Engineer: What is the target?

Analyst: Translation initiation factor 1A from a Thermoprotei archaeon, a protein that helps ribosomes begin protein synthesis.

Engineer: The target sequence is: MVKQVPEEEKQELRLPSEWEVVGVVTKLLGYDRLEVKCADGHTRIARIPGRFKKKVWFREGDIVLVAPWDFQAKSKADVVWRYSRDEVRELDKMGMLKFLETR

Our starting nanobody is: QVQLQESGGGLVQPGGSLRLSCAASGSTSSPFLMGWYRQAPGKQREQVATILSNGLAYYADSVKGRFTISRDNAKNTVYLQMNSLKPEDTAVYYCNAITTVTPRSYTRSWGQGTQVTVSS

Where does it sit?

Analyst: Across the target's N-terminal stretch, Lys10 to Pro16, and its region from Glu90 to Lys98. Numbering is sequential along each chain, not by an antibody scheme. All structures and binding outcomes here are computed, not measured.

Engineer: What does Phe32Tyr, in CDR1, do to binding?

Analyst: Predicted binding is unaltered. Phenylalanine rests against target Leu15, Pro16 and Met96. Tyrosine keeps Leu15 and hydrogen-bonds to the Pro16 backbone but loses Met96, possibly an even trade.

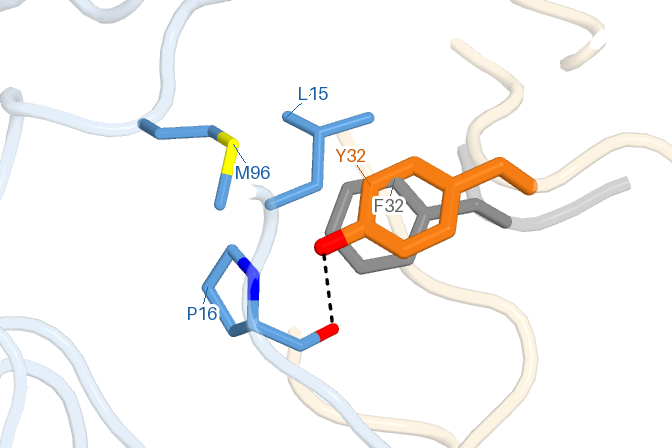
Phe32Tyr beside target Leu15, Pro16 and Met96, with the old side chain gray, the new one orange and target residues blue. These views use one predicted model apiece and draw its polar contacts as dashes; the text follows the consensus of the predictions, so the two can differ.

Engineer: Up, down or flat for Tyr58Ala, in CDR2?

Analyst: Flat, as modelled. Tyrosine covers target Ala39, Met96 and Lys98, while alanine retains only Lys98. The ring appears dispensable, though a new contact between binder Trp110 and target Pro6 may compensate.

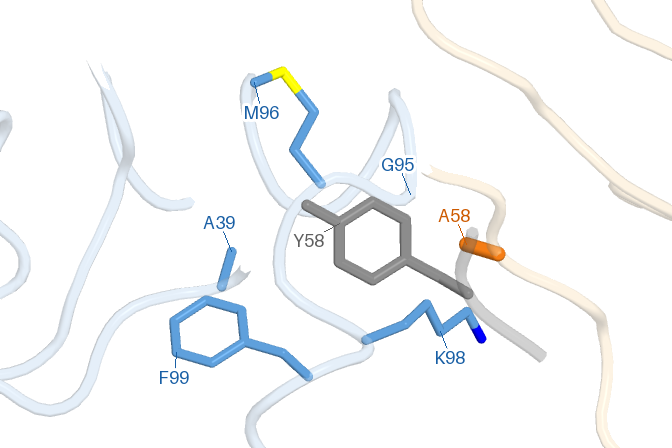
Tyr58Ala with target Ala39, Met96 and Lys98.

Engineer: Which binds more strongly, Tyr59Lys or the parent, our best design so far?

Analyst: Neither; the predictions look equivalent. Either side chain at this CDR2 position only grazes target Lys98.

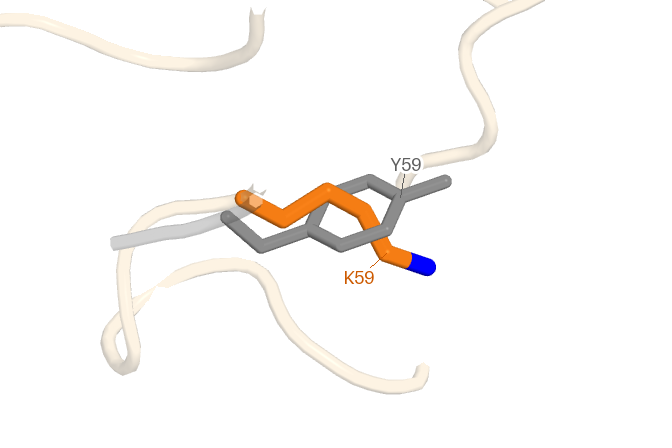
Tyr59Lys, with no target residue near enough to draw.

Engineer: With Arg104Phe in CDR3, does the binder hold on any differently?

Analyst: Not really, by prediction. Arginine lies against target Trp81 and bonds backbone to backbone with Leu13, but sits near the like-charged Arg14. Phenylalanine removes that repulsion and contacts target Glu12, Arg14 and Trp81. The Leu13 bond goes, while binder Pro103 gains one to target Leu15.

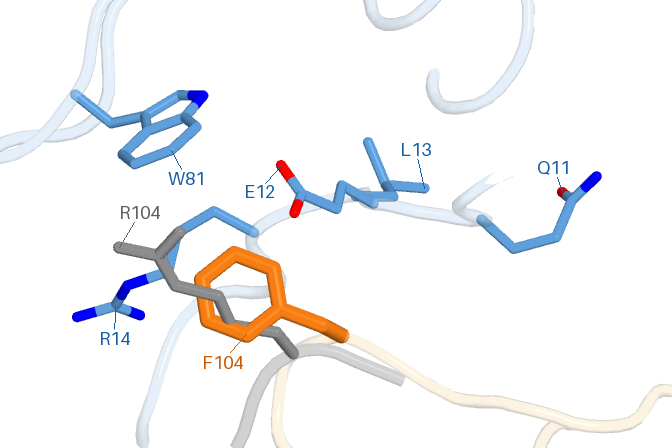
Arg104Phe with target Glu12, Leu13, Arg14 and Trp81.

Engineer: Is Val101Ile a stronger binder, a weaker one or no different?

Analyst: No difference is expected. This CDR3 valine only brushes target Glu8, and isoleucine finds no lasting contact.

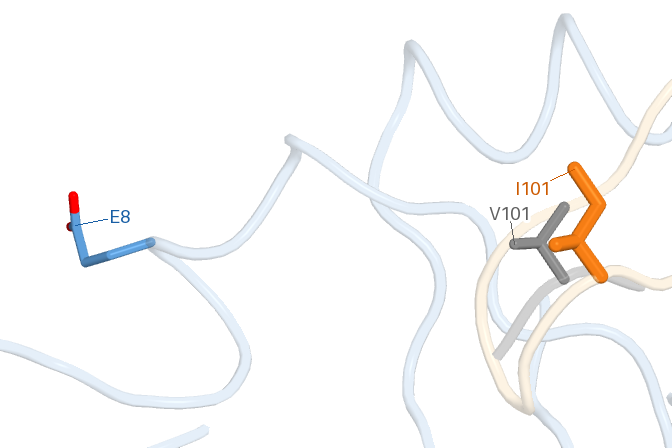
Val101Ile near target Glu8.

Engineer: What is the consequence of Phe32Trp/Leu33Ile/Asn54Tyr?

Analyst: Reduced predicted binding, with no reliable placement on the target. In the parent, Phe32 and Leu33 share target Met96, and Asn54 in CDR2 skims target Glu18. Larger rings might crowd the site, but no single change can be blamed.

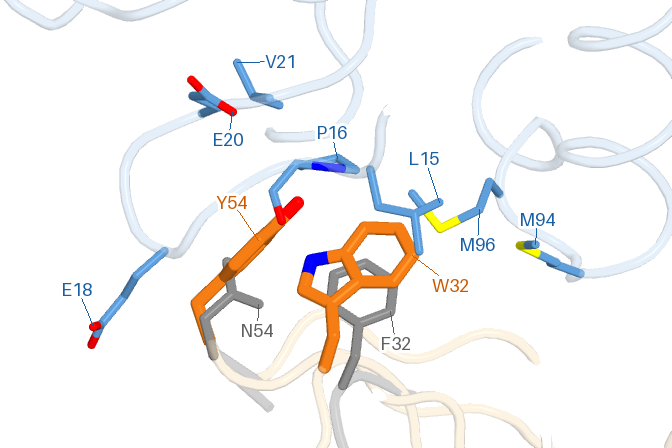
Phe32Trp and Asn54Tyr with target Leu15, Pro16, Glu18 and Met96.

Engineer: Which way does Thr100Pro move binding?

Analyst: Down, in the prediction, and the docking becomes uncertain. Threonine hardly reaches target Leu15, so contacts don't explain it. Proline restricts the backbone and may distort CDR3.

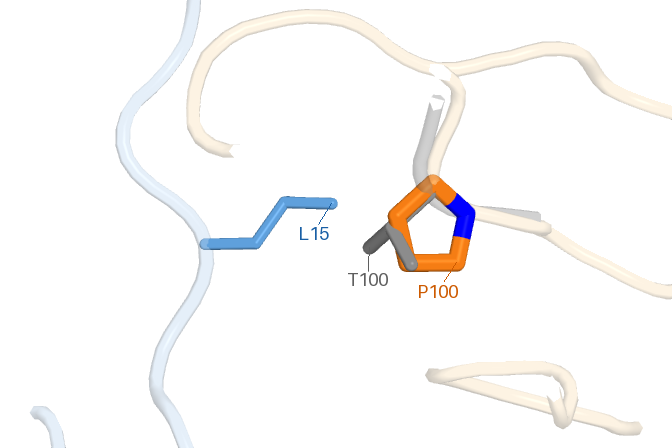
Thr100Pro near target Leu15.

Engineer: How does Arg108Asn rank against the parent?

Analyst: They are predicted to be equivalent. This CDR3 arginine lightly touches target Lys93 and Met94, and asparagine is just as marginal beside Glu9.

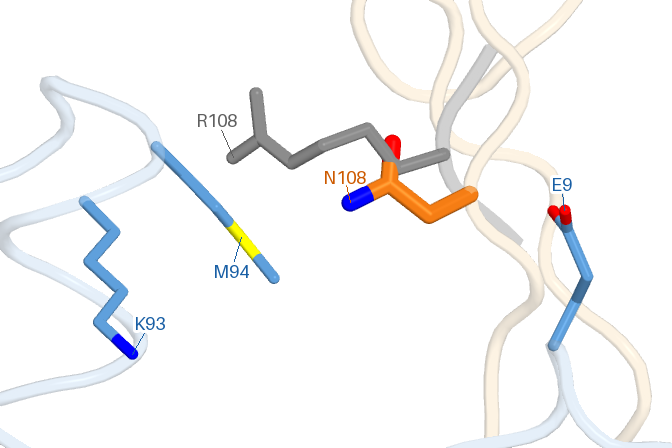
Arg108Asn with target Glu9, Lys93 and Met94.

Engineer: Does Tyr58Ser alter the hold?

Analyst: The modelled hold is the same as before. Like alanine, serine keeps target Lys98 and gives up Ala39 and Met96, again suggesting that the ring is optional.

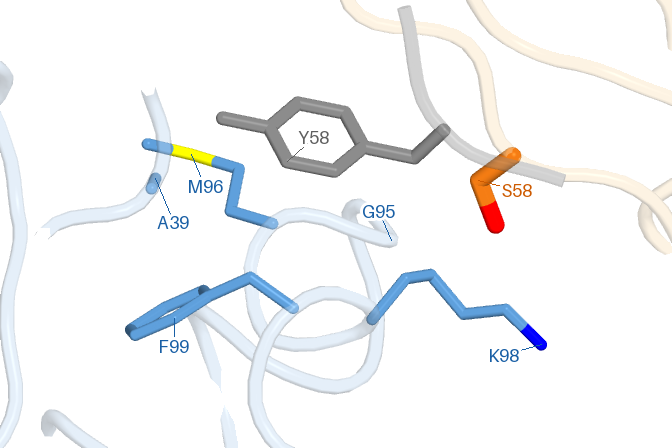
Tyr58Ser with target Ala39, Met96 and Lys98.

Engineer: Stronger, weaker or unchanged for Tyr59Trp?

Analyst: Unchanged, as computed. Even this larger ring only skims target Lys98, so the position seems peripheral.

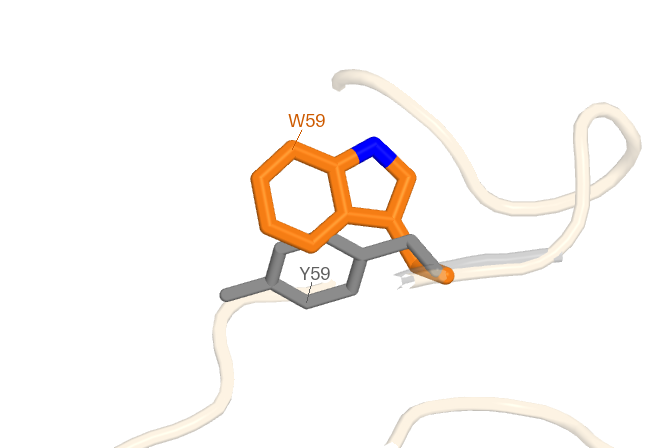
Tyr59Trp, with no target residue within drawing range.

Engineer: How would you summarise Pro103Gln, in CDR3?

Analyst: Unaltered predicted binding. Proline scarcely meets target Arg14. Glutamine settles against it and, having the backbone NH that proline lacks, can donate a hydrogen bond. A backbone bond to target Leu15 does form, without evident benefit.

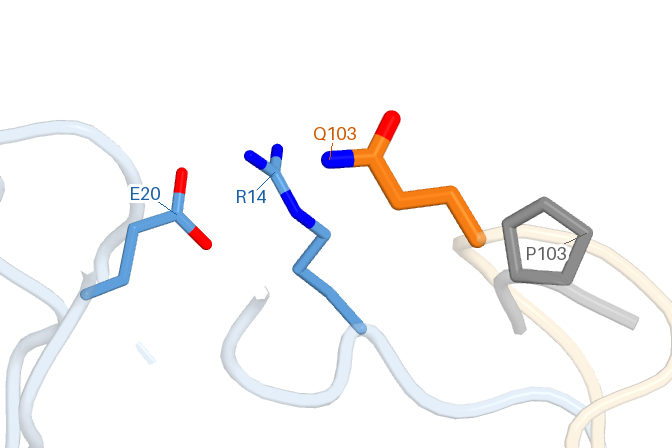
Pro103Gln with target Arg14 and Glu20.

Engineer: Up, down or flat for Tyr58Phe/Pro103Ile/Arg104Trp?

Analyst: Up, by prediction, so this candidate becomes the parent. Phe58 adds target Gly95 to tyrosine's contacts. Ile103 leans on target Arg14 and forms the Leu15 backbone bond. Trp104 replaces the repulsive charge with a ring against target Arg14 and Trp81 and, unlike phenylalanine, keeps the Leu13 bond. Having both backbone bonds without the repulsion may help, but none of these changes is tested alone.

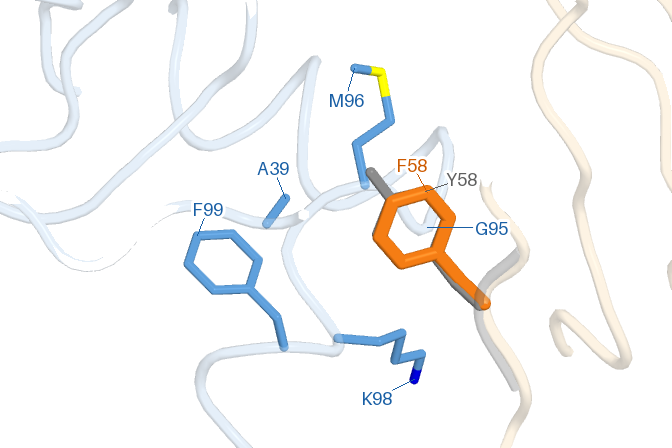
Tyr58Phe with target Ala39, Gly95, Met96 and Lys98.

Engineer: Which is stronger, Phe32Gly/Thr50Ile/Leu56Phe or the parent?

Analyst: The parent, by a wide predicted margin; the candidate has no dependable binding position. Glycine removes the ring beside target Leu15, Pro16 and Met96. In CDR2, isoleucine lacks the hydroxyl that bonds Thr50 to the target's Met94 backbone, and phenylalanine adds bulk where Leu56 meets target Ala39 and Asp40. Any of these could contribute.

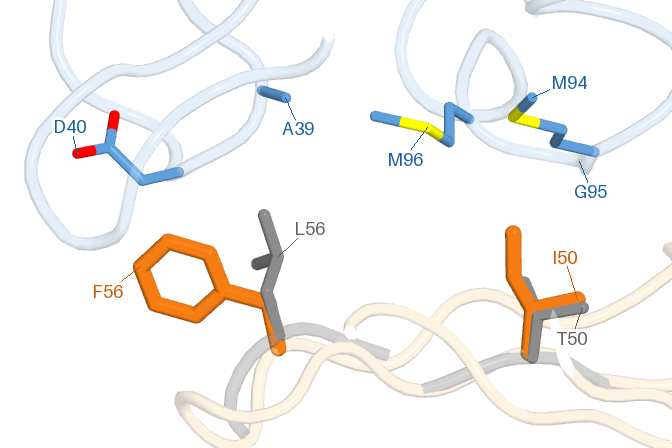
Thr50Ile and Leu56Phe, laid onto the parent's pose, with target Ala39, Asp40 and Met94.

Engineer: If we swap in Arg108Ser, is the hold any different?

Analyst: Yes, it is predicted to hold better, and the change is carried forward. Arginine brushes target Glu8, Lys93 and Met94, whereas serine brushes Glu7, Glu8 and Glu9. Such faint contacts don't explain the gain. Asparagine also removes the charge and is neutral in the earlier parent, so size or context may matter.

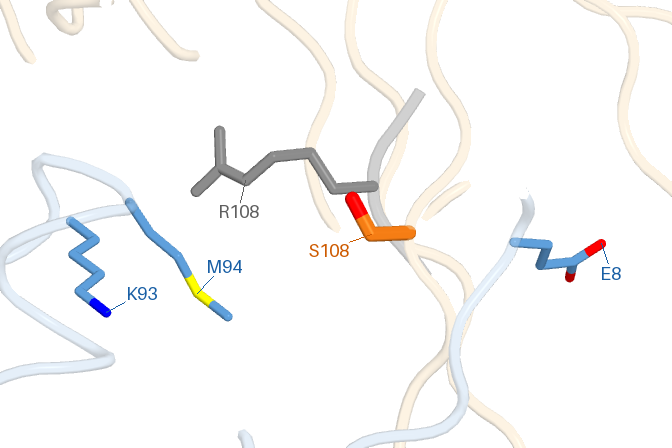
Arg108Ser with target Glu8, Lys93 and Met94.

Engineer: Is Tyr106Gln, in CDR3, stronger, weaker or the same?

Analyst: A much weaker predicted binder, with no trustworthy placement. Tyrosine bonds backbone to backbone with target Gln11 and nestles among Gln11, Leu13, Leu15 and Met94. A flexible, polar glutamine probably cannot fill that largely hydrophobic patch.

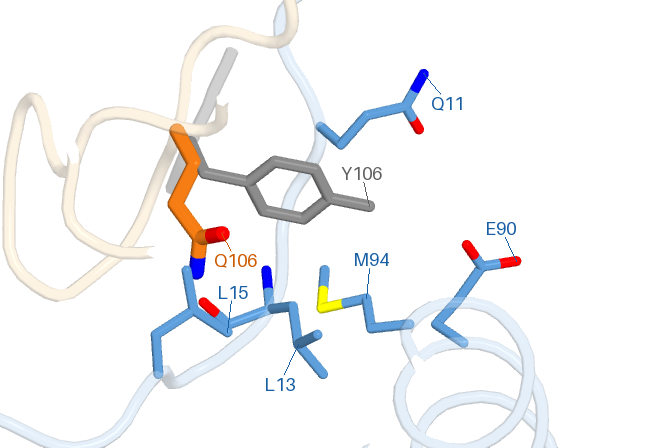
Tyr106Gln, laid onto the parent's pose, with target Gln11, Leu13, Leu15 and Met94.

Engineer: What does Tyr106Asn mean for binding?

Analyst: Greatly reduced predicted binding, again without a clear docking position. Asparagine is shorter still. Both amides could in principle keep the backbone bond, which suggests that the ring's packing is what counts.

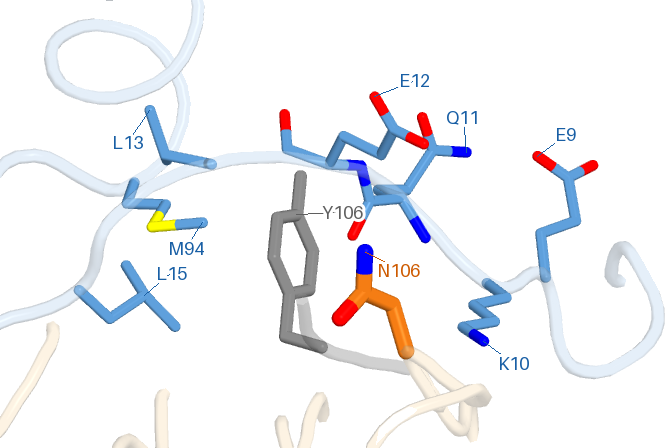
Tyr106Asn, laid onto the parent's pose, with target Gln11, Leu13, Leu15 and Met94.

Engineer: Which way does binding go with Phe32Arg?

Analyst: Sharply up, as modelled, making this the new parent. Arginine trades the ring's packing against target Leu15, Pro16 and Met96 for a hydrogen bond to the Pro16 backbone and contact with Ser17. Binder Ser53 also gains a hydrogen bond to target Glu18, and binder Asn54 one to its backbone. Tyrosine bonds to Pro16 without benefit, so the gain may come from this wider network, perhaps helped by a positive charge near an acidic loop.

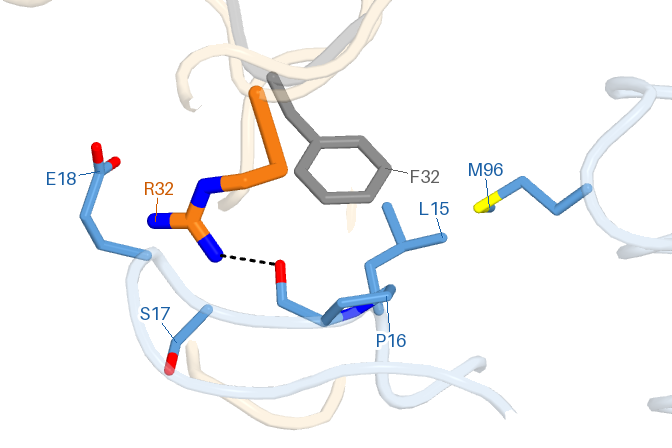
Phe32Arg with target Leu15, Pro16, Ser17, Glu18 and Met96.

Engineer: How does Ser105Gln, in CDR3, compare with the parent?

Analyst: They look equivalent in the predictions. Serine rests against target Lys10, while glutamine instead touches and hydrogen-bonds to Glu12, apparently an even exchange. Serine stays.

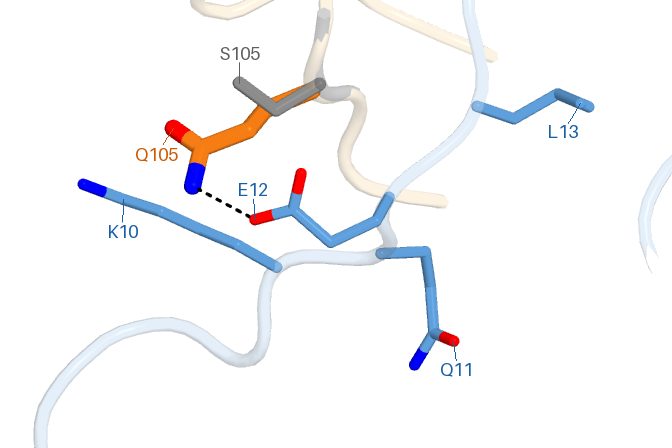
Ser105Gln with target Lys10 and Glu12.

Engineer: Which design is best overall?

Analyst: Phe32Arg/Tyr58Phe/Pro103Ile/Arg104Trp/Arg108Ser, which has a confidently modelled interface and is predicted to bind far better than the start.

Its sequence is: QVQLQESGGGLVQPGGSLRLSCAASGSTSSPRLMGWYRQAPGKQREQVATILSNGLAFYADSVKGRFTISRDNAKNTVYLQMNSLKPEDTAVYYCNAITTVTIWSYTSSWGQGTQVTVSS

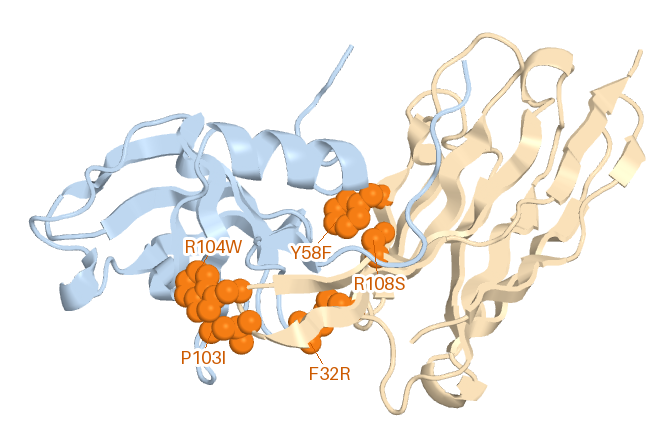
The final complex, with the target pale blue, the binder pale orange and side chains that differ from the start as orange spheres.

Engineer: So what does this target want from a binder?

Analyst: The predictions favor a CDR3 that pairs its backbone with the target's N-terminal stretch, with the Tyr106 ring against target Leu13, Leu15 and Met94. They favor arginine at binder position 32, bonding to target Pro16, with polar Ser53 and Asn54 engaging target Glu18. Serine is preferred at 108, and Phe58, Ile103 and Trp104 are favored as a set, with the tryptophan against target Arg14 and Trp81. Binder Tyr37 and Thr50 bond to the backbone of target Lys93 and Met94, though neither is tested alone.

Binder positions 58, 59, 101 and 105 tolerate the single changes tried. The predictions argue against polar amides at 106, proline at 100, and the combinations Phe32Trp/Leu33Ile/Asn54Tyr and Phe32Gly/Thr50Ile/Leu56Phe.